# Fitting an antibody Fv to a lipoyl-binding domain

A site built from strands and loops, with exposed methionines and branched aliphatic residues beside a glutamate and a lysine, poses a mixed chemical problem. A binder must cover nonpolar surface without stranding charges or backbone groups away from water. Here the site belongs to a lipoyl-binding domain-containing protein, and the binder is an antibody Fv. All structures and outcomes are computed, with each verdict resting on a predicted interface rather than an experiment.

Target sequence: MAEEVHAEIVASVLEVLVKKGDAIAAGDTIVLLESMKMEIPVLAEVAGTIGDVSVSVGDVIQAGDLIAVIDD

Starting Fv: VH: QVQLVQSGAEVKKPGASVKVSCKASGYTFTSSAMHWVRQAPGQGLEWMGYIIIFNDVPNYHQNFKDRVTMTRDTSISTAYMELSRLRSDDTAVYYCARFDLNSPDQPYLDPWGQGTTVTVSS VL: DIVMSQSPSSLSASVGDRVTITCKSSQSLLDSDTGLNYLAWYQQKPGKSPKLLIYWASILHSGVPDRFSGSGSGTDFTLTISSLQPEDFATYYCQQSYKGPTFGQGTKLEIK

Predicted complex (target, then binder):
């Protein structure tokens, strides 16, 4: 079952720390976001394999936007 | 109405710990960060850190990182700040203050809690 | 930390006076991409929590009287009260949020 990771807030993408095929554990950082100079990590809630990454450094994202997919 | 209500005053001995609570109402708690700021008697405001509510990730000021723990319980819309190994110069009023992450053009702290007085005395 | 220095540390004034408080930061607070300064002003009365007055250096928060104004850019900022009222006797703090928030030491405004 794939888990979709969605943005919780409006932010800019500061870093993308994963790529397709990476193994990931719960609590690992997928991307680092920035909102009003606050750094906001987006964490994996489940372990698995990164199946897709939908964002790039410099993107401005909205609440609800897809960030990544985690395959089990 | 947006409101932050803090736990009551505490008297502690040096070496003890204190845990201050901050209960939020009137807004989407998970779409915010909670900042903690203290004020020693007759002194200015000192920023301690914040916690991002939706992901439980804190960011601590260097001066406090070894002694402070910031947490939250989203089921009761409450943030916590725990300061350990207390010493007399930790005597202060401790404030929580909301930063709204849903409003990306509002880079400020509003509202503030009423403050919690922590007195550390031998 | 970005150091915020306020001037003066205290002042005495009369109702009706024009009051100016300055705040200087050790680093620029200007985001060159947006043209916005990460600077806010807060008012604190004795025994009370701080209250937001101004953000983005010059934008008045909702409900704040228009006798308050903010100006400046980069490293030098000013809070002005155009005609001082009895309820304005308080301590004022500038605060940067460009990198890990820090506050100025405060300016205590007292009745003359």
């Amino acid at each position: 079952m794939a888990e979709e990771v969605h943005a919780e807030i409006v932010a800019s993408v500061l870093e993308v720390l994963v790529k397709k095929g990476d193994a990931i554990a719960a609590g690992d950082t997928i991307v680092l976001l920035e909102s009003m100079k606050m750094e906001i990590p987006v964490l994996a809630e489940v372990a698995g394999t990164i199946g897709d990454v939908s964002v790039s450094v410099g993107d401005v994202i909205q609440a609800g936007d897809l960030i990544a997919v985690i395959d089990d | 109405q947006v409101q932050l209500v803090q736990s009551g005053a505490e008297v502690k001995k040096p070496g003890a710990s204190v845990k201050v609570s901050c209960k939020a109402s009137g807004y989407t708690f998970t779409s915010s960060a909670m900042h903690w700021v203290r004020q020693a008697p007759g002194q200015g405001l000192e920023w301690m850190g914040y916690i991002i509510i939706f992901n439980d990730v804190p960011n601590y000021h260097q001066n406090f990182k070894d002694r402070v723990t910031m947490t939250r319980d989203t089921s009761i819309s409450t943030a916590y700040m725990e300061l350990s190994r207390l010493r007399s110069d930790d005597t202060a009023v401790y404030y929580c203050a909301r930063f709204d992450l849903n409003s990306p053009d509002q880079p400020y702290l509003d509202p503030w809690g009423q403050g919690t007085t922590v007195t550390v005395s031998s | 930390d970005i150091v915020m220095s306020q001037s003066p540390s205290s002042l005495s004034a009369s109702v009706g006076d024009r009051v100016t408080i300055t705040c200087k930061s050790s680093q620029s607070l200007l985001d060159s991409d947006t043209g916005l300064n990460y600077l806010a002003w807060y008012q604190q009365k004795p025994g009370k929590s701080p209250k937001l007055l101004i953000y983005w250096a010059s934008i008045l928060h909702s409900g704040v009287p228009d006798r308050f104004s903010g100006s400046g850019s980069g490293t030098d900022f000013t809070l002005t009260i155009s005609s001082l009222q009895p309820e304005d006797f308080a301590t004022y703090y500038c605060q940067q949020s460009y990198k890990g928030p820090t506050f100025g030491q405060g300016t205590k405004l007292e009745i003359k």

Numbering is sequential along each chain. Binder residues are marked heavy or light, and unmarked residues belong to the target. Each trial mutates the working design, the best so far, and is compared with it.

## The heavy loops and adjoining light-chain aromatics

Trial 1 combines heavy P104L/Q106N with light Y38W. The proline rests against V10, the glutamine grazes M36, and the tyrosine lies against M36 and K37. The variant is predicted to bind more tightly and becomes the working design. Heavy L104 reaches both V10 and M36, while light W38 keeps the tyrosine's partners. Heavy S31 gains a hydrogen bond to the E8 backbone, heavy L101 a backbone-to-backbone bond with V10, and heavy F54 contact with V42, although heavy V57 withdraws from P41 and L43. Larger nonpolar groups may seat the loops better, but no single mutation can be credited.

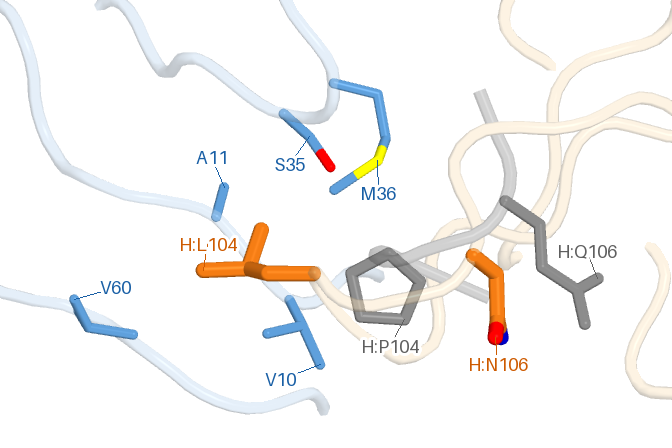
Heavy P104L/Q106N, with old side chains in gray, new ones in orange, and target residues including V10 and M36 in blue. These views use one predicted model apiece and draw its polar contacts as dashes; the text counts only contacts that most of the models share.

Trial 2 introduces heavy H35I/I52L and light W38Q. The histidine skims M38, the isoleucine meets I40, and the tryptophan covers M36 and K37. This Fv is predicted to bind far more weakly. It has no reliable modelled placement, so lost aromatic cover is only a possible cause.

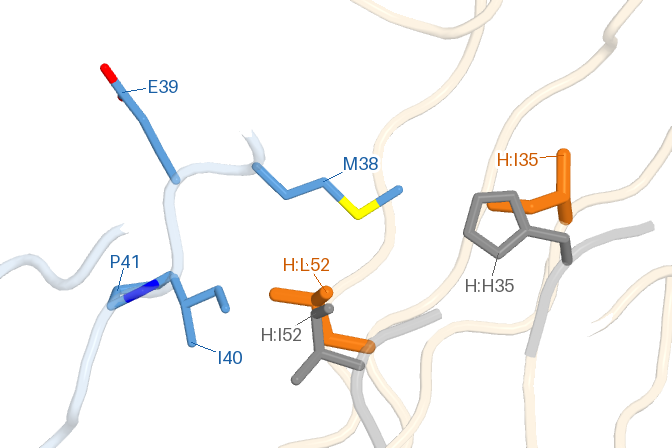
Heavy H35I/I52L near target M38 and I40.

In trial 3, heavy S31D/Y50G and light Y98R replace the partners of the E8 backbone, M38 and K37, respectively. Predicted binding is much weaker. The Fv sits differently, with heavy G50 scarcely reaching M38 and neither new charge making a lasting contact. Lost packing and repulsion from E8 and K37 may all contribute.

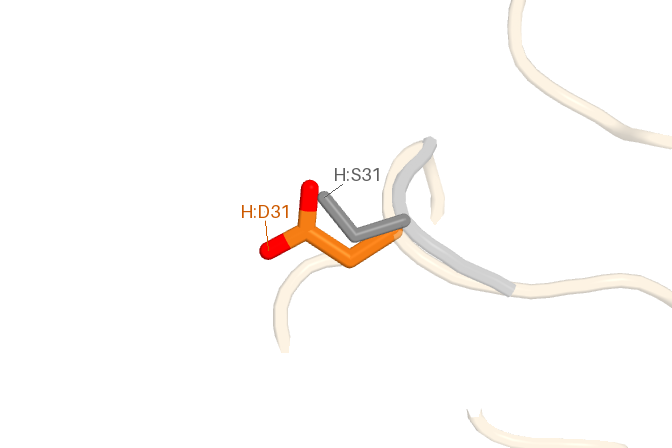
Heavy S31D, with the old binder superimposed on the new pose.

Trial 4 makes heavy Y50F/N55W/L104K. The tyrosine contacts M38, the asparagine hydrogen-bonds to the P41 backbone, and the leucine spans V10 and M36. The result is predicted to bind far more weakly. Its geometry is too uncertain to assign contacts, though a bulky ring at a backbone bond and a charge on nonpolar surface are plausible liabilities.

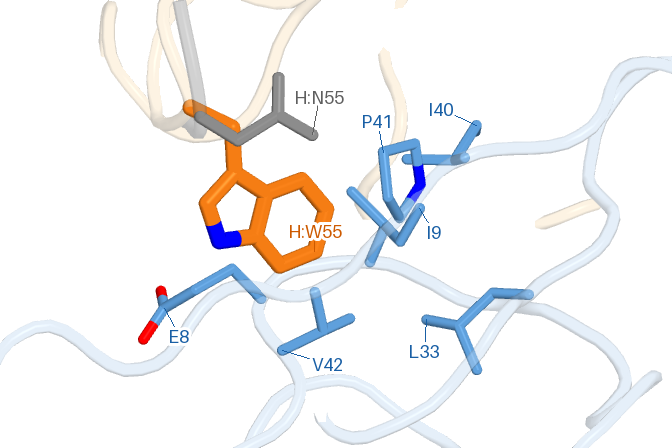
Heavy N55W beside target I40, P41 and V42.

## CDR-H3, CDR-H2 and the target backbone

Trial 5 tests heavy L101I/N106D. The leucine lies against I9 and M36 and bonds to V10 through its backbone, while the asparagine brushes M36. The pair is predicted to bind much more weakly. Heavy I101 contacts I9 and M38 without the V10 bond, and the heavy S31 bond to E8 also disappears. Altered branching, the new charge, or both may displace the loop.

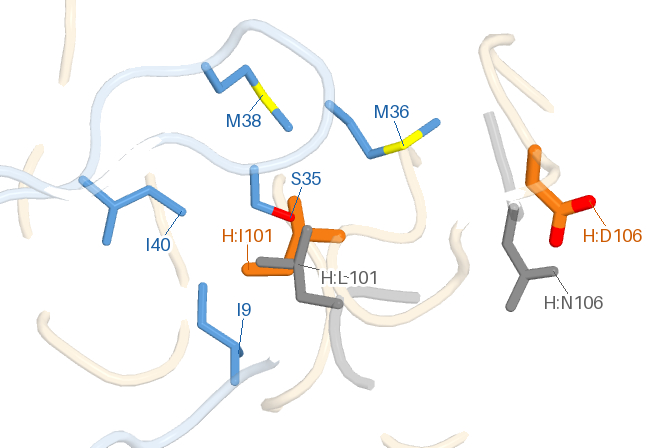
Heavy L101I/N106D with target I9, M36 and M38.

Heavy I52D/F99T/L101Y, in trial 6, replaces the isoleucine on I40, the phenylalanine on M36 and M38, and the leucine beside I9, V10 and M36. Modelled binding weakens sharply. No trustworthy pose emerges, but these more polar side chains probably suit the hydrophobic patch poorly.

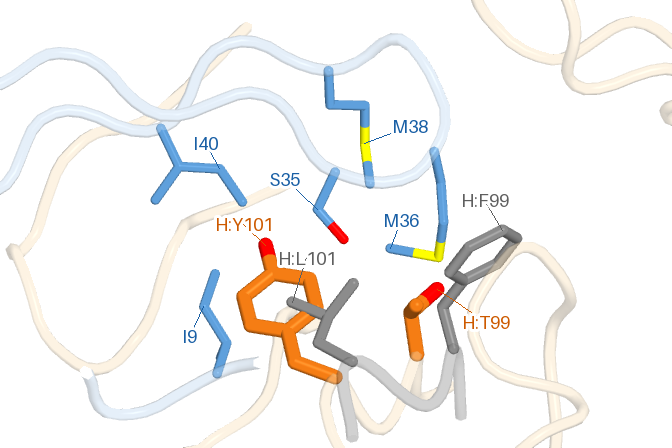
Heavy F99T/L101Y near target I9, M36 and M38.

Trial 7 applies heavy N55A/N106I to the asparagines that respectively bond to the P41 backbone and graze M36. The variant is predicted to bind far more weakly. Heavy A55 cannot make the side-chain bond, heavy I106 has no stable partner, and the bonds to E8 and V10 vanish too. Such scattered losses suggest a shift across the interface.

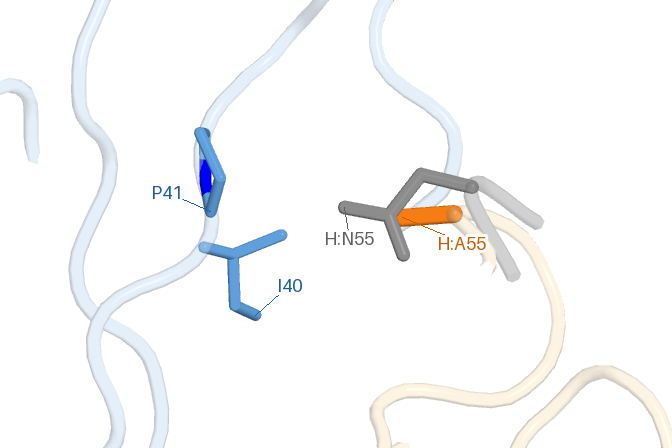
Heavy N55A beside target I40 and P41.

Trial 8 makes heavy N102S/S103T, where the asparagine lightly touches V10 and A63 and the serine V10 and M36. This Fv is predicted to bind more tightly, and both mutations are carried forward. Heavy S102 skims V10, and heavy T103 skims V10 and M36. These marginal contacts do not explain the gain, which may reflect loop shape.

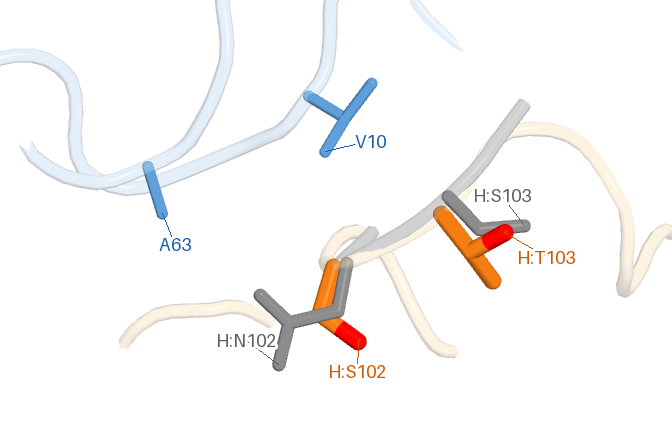
Heavy N102S/S103T near target V10 and A63.

## Around P41 and the M36–M38 turn

Trial 9 joins heavy N55A/P58A to light Y98F. The asparagine bonds to the P41 backbone, the proline has no regular partner, and the tyrosine lies along K37. Together they give an Fv predicted to bind much more weakly. Light F98 retains K37 and heavy A58 remains uninvolved, but heavy A55 only brushes I40 and P41, and heavy L101 loses contact with M38. The missing hydrogen bond is a likely contributor.

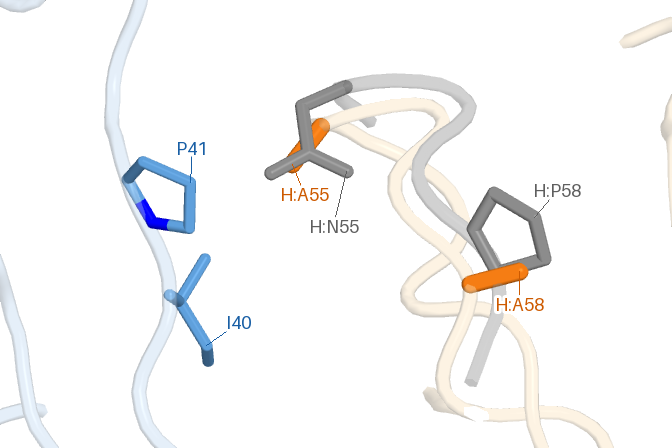
Heavy N55A/P58A with target I40 and P41.

Trial 10 makes heavy N55A and light Y98F at the same P41 and K37 contacts, leaving heavy P58 in place. It is predicted to bind more weakly than the working design. The contacts change as in trial 9, yet the penalty is smaller, suggesting that the proline helps indirectly, perhaps by stiffening CDR-H2.

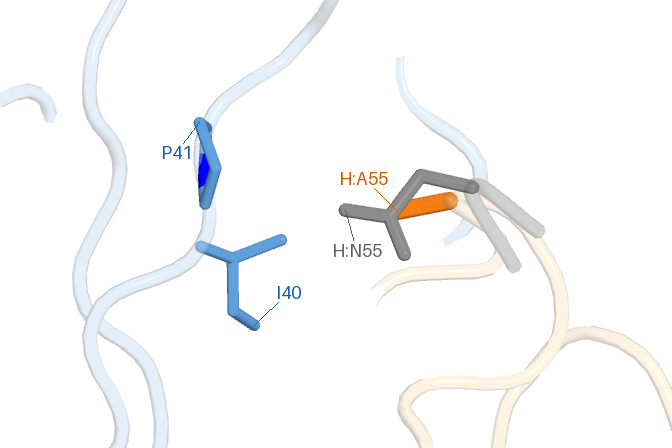
Heavy N55A next to target I40 and P41.

Trial 11 combines heavy I52V/F99L with light K99S. The isoleucine meets I40, the phenylalanine meets M36 and M38, and the lysine has no persistent contact. Tighter binding is predicted, and all three mutations enter the working design. Heavy V52 and L99 keep their predecessors' partners, while light S99 stays uninvolved. Smaller hydrophobic residues may fit more comfortably, although removing a positive charge could also matter.

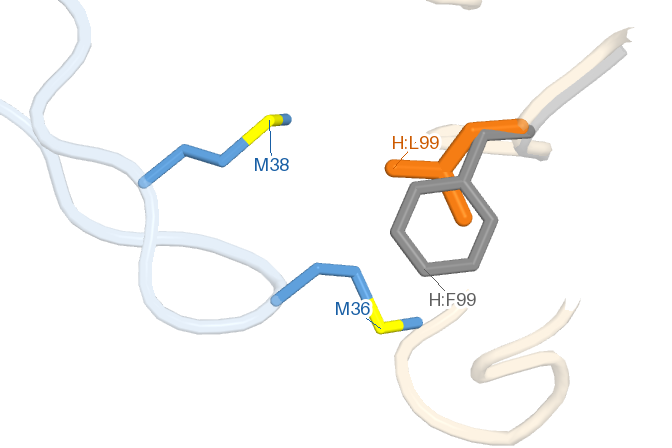
Heavy F99L with target M36 and M38.

Trial 12 pairs heavy L101Q with light S97R. The leucine now contacts I9, M36 and M38 alongside its V10 bond, and the serine grazes M36 and K37. The variant is predicted to bind far more weakly. Heavy Q101 keeps the V10 bond but loses M36, whereas light R97 lies against M36 and hydrogen-bonds to its backbone. Burying polar groups may cost more than the added contacts return.

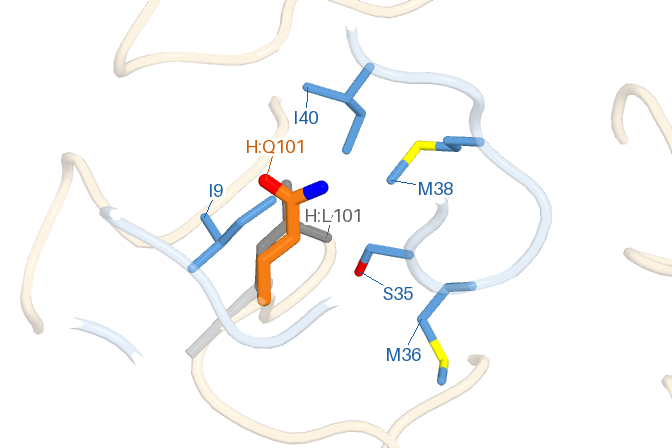
Heavy L101Q among target I9, M36 and M38.

## The heavy-chain face from E8 to P41

In trial 13, heavy T30Y/Y50F/V57Y changes the tyrosine on M38 and two peripheral residues, the threonine near E8 and I9 and the valine near P41 and L43. This combination is predicted to bind more weakly. Heavy Y30 now rests on E8, heavy Y57 on P41, and heavy F50 on M38. The contacts leave the decline unexplained.

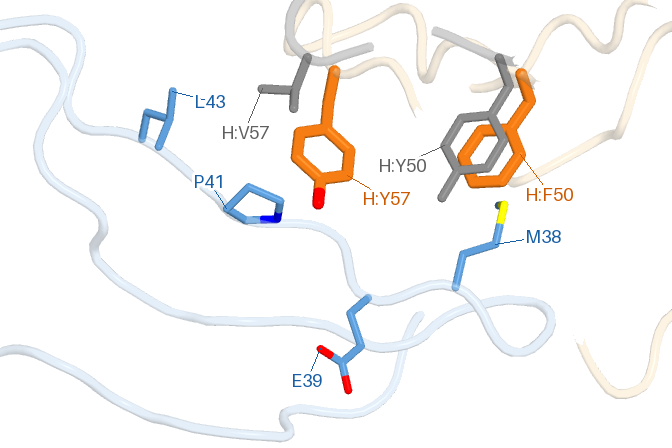
Heavy Y50F/V57Y near target M38, P41 and L43.

Trial 14 introduces heavy F54S/P107T. The phenylalanine spans E8, I9, I40 and V42, while the proline just reaches M36. Predicted binding falls steeply. Heavy S54 retains only E8, heavy T107 stays marginal, and heavy T30 gains a hydrogen bond to E8. That bond probably cannot replace a ring bridging two stretches of the target.

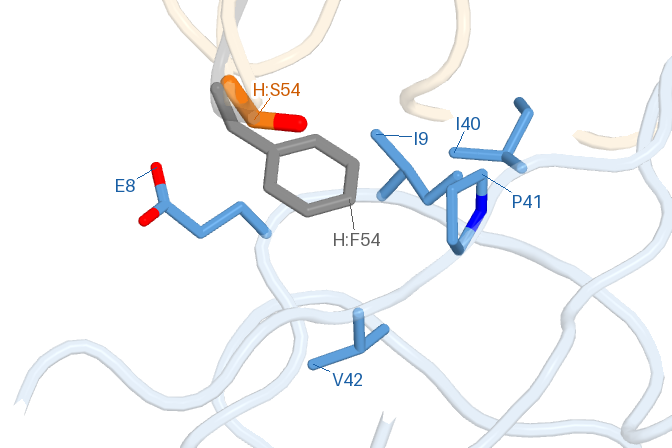
Heavy F54S with target E8, I9, I40 and V42.

Trial 15 makes heavy T30P/Y50R/L101I, replacing the threonine bordering E8 and I9, the tyrosine on M38, and the leucine engaging I9, V10, M36 and M38. The Fv is predicted to bind more weakly. All three positions keep their contacts, including the V10 bond, so isoleucine need not break that bond as trial 5 might imply. The cause is unclear, though a charge beside M38 or altered branching could contribute.

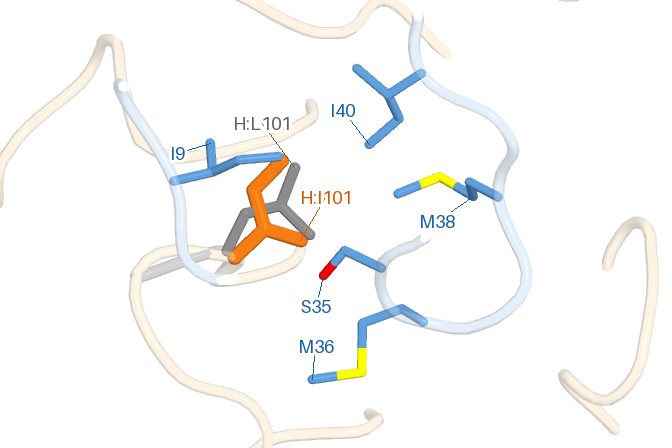
Heavy L101I beside target I9, M36 and M38.

Heavy Y50F/V52L/S102L, in trial 16, alters the contacts with M38 and I40 and a glancing one with V10. Weaker binding is predicted. Heavy F50 and L52 keep their partners and heavy L102 brushes E8, V10 and A63, but heavy L101 loses M36. Added bulk may nudge CDR-H3 aside. Every variant with heavy Y50F has fared worse, although none isolates the hydroxyl.

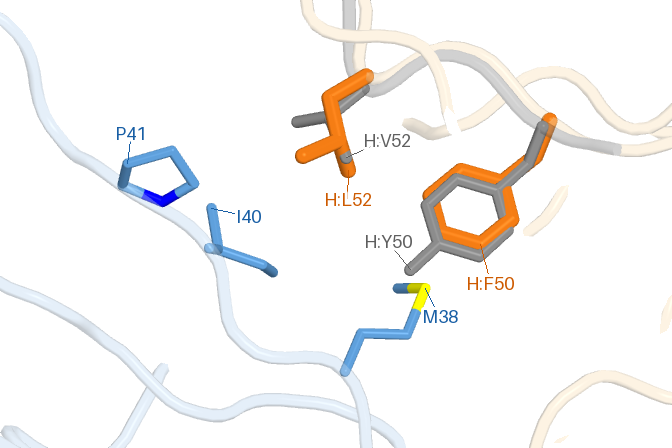
Heavy Y50F/V52L near target M38 and I40.

## CDR-H3 and CDR-H1 beside V10

Trial 17 tests heavy D100M/L104Q/P107W. The leucine now rests on V10 alone, and the aspartate and proline skim M36. This variant is predicted to bind much more weakly. Heavy W107 presses against M36, but heavy M100 and Q104 find no lasting partners. Heavy S31 loses its E8 bond, heavy F54 loses V42, and light Y98 loses K37. The large ring may pry the surfaces apart while glutamine leaves V10 less covered.

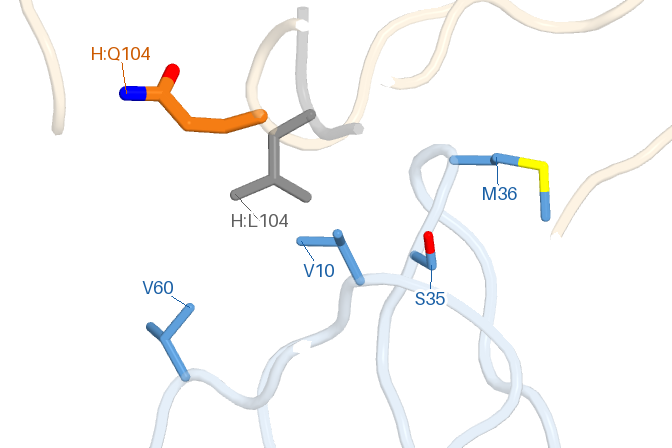
Heavy L104Q with target V10, M36 and V60.

Trial 18 makes heavy T30S/S31K/L101Y. The threonine borders E8 and I9, the serine bonds to the E8 backbone, and the leucine engages I9, V10 and both methionines. The Fv is predicted to bind far more weakly. Heavy S30 and K31 disengage, heavy Y101 keeps only I9 and M38, and K37 loses both light Y98 and its salt bridge with light D31. Although heavy Y50 gains a bond to the E39 backbone, the larger side chains probably unseat the interface.

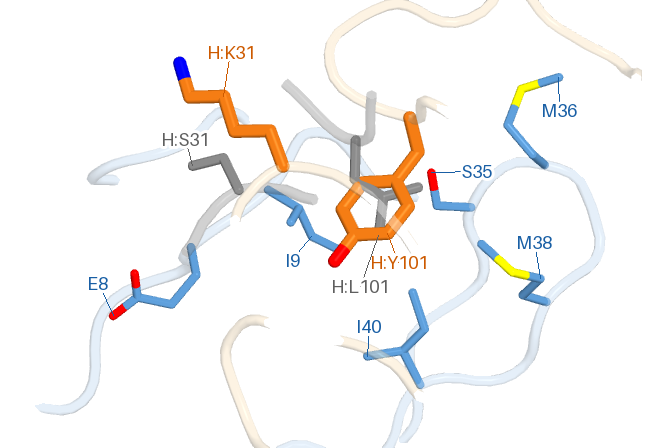
Heavy S31K/L101Y near target E8, I9, M36 and M38.

## The assembled interface

The best design comes from trial 11 and carries heavy I52V/F99L/N102S/S103T/P104L/Q106N and light Y38W/K99S. Its interface is modelled with confidence, and it is predicted to bind far more tightly than the starting Fv.

Final Fv: VH: QVQLVQSGAEVKKPGASVKVSCKASGYTFTSSAMHWVRQAPGQGLEWMGYIVIFNDVPNYHQNFKDRVTMTRDTSISTAYMELSRLRSDDTAVYYCARLDLSTLDNPYLDPWGQGTTVTVSS VL: DIVMSQSPSSLSASVGDRVTITCKSSQSLLDSDTGLNWLAWYQQKPGKSPKLLIYWASILHSGVPDRFSGSGSGTDFTLTISSLQPEDFATYYCQQSYSGPTFGQGTKLEIK

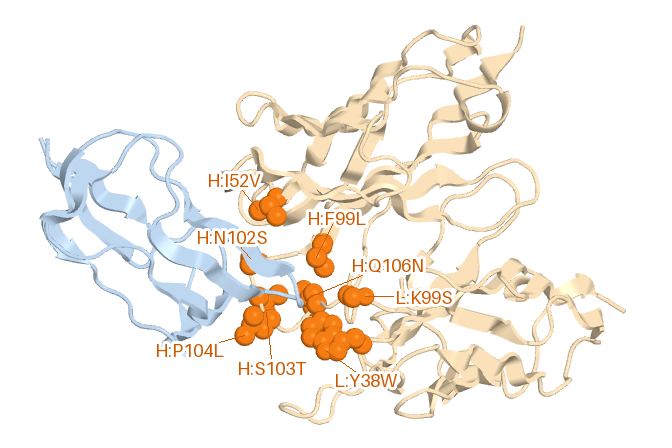
The final complex, with the target in pale blue, the binder in pale orange, and side chains that differ from the start as orange spheres.

The predictions favor modest aliphatic side chains over the hydrophobic center: heavy V52 on I40, heavy L99 on M36 and M38, heavy L101 on I9 and both methionines, and heavy L104 on V10. Aromatics complete the cover, with heavy Y50 on M38, heavy F54 across E8, I9, I40 and V42, light W38 on M36 and K37, and light Y98 on K37.

They also favor well-placed polar links. Heavy S31 and N55 suit the backbones of E8 and P41, the heavy L101 backbone pairs with V10, and acidic light D31 meets K37. Because mutations come in groups, individual preferences remain inferences. The pattern argues against adding charge or polarity over the hydrophobic patch, crowding CDR-H3 with large rings, stripping the aromatics, or trading backbone hydrogen bonds for extra contacts elsewhere.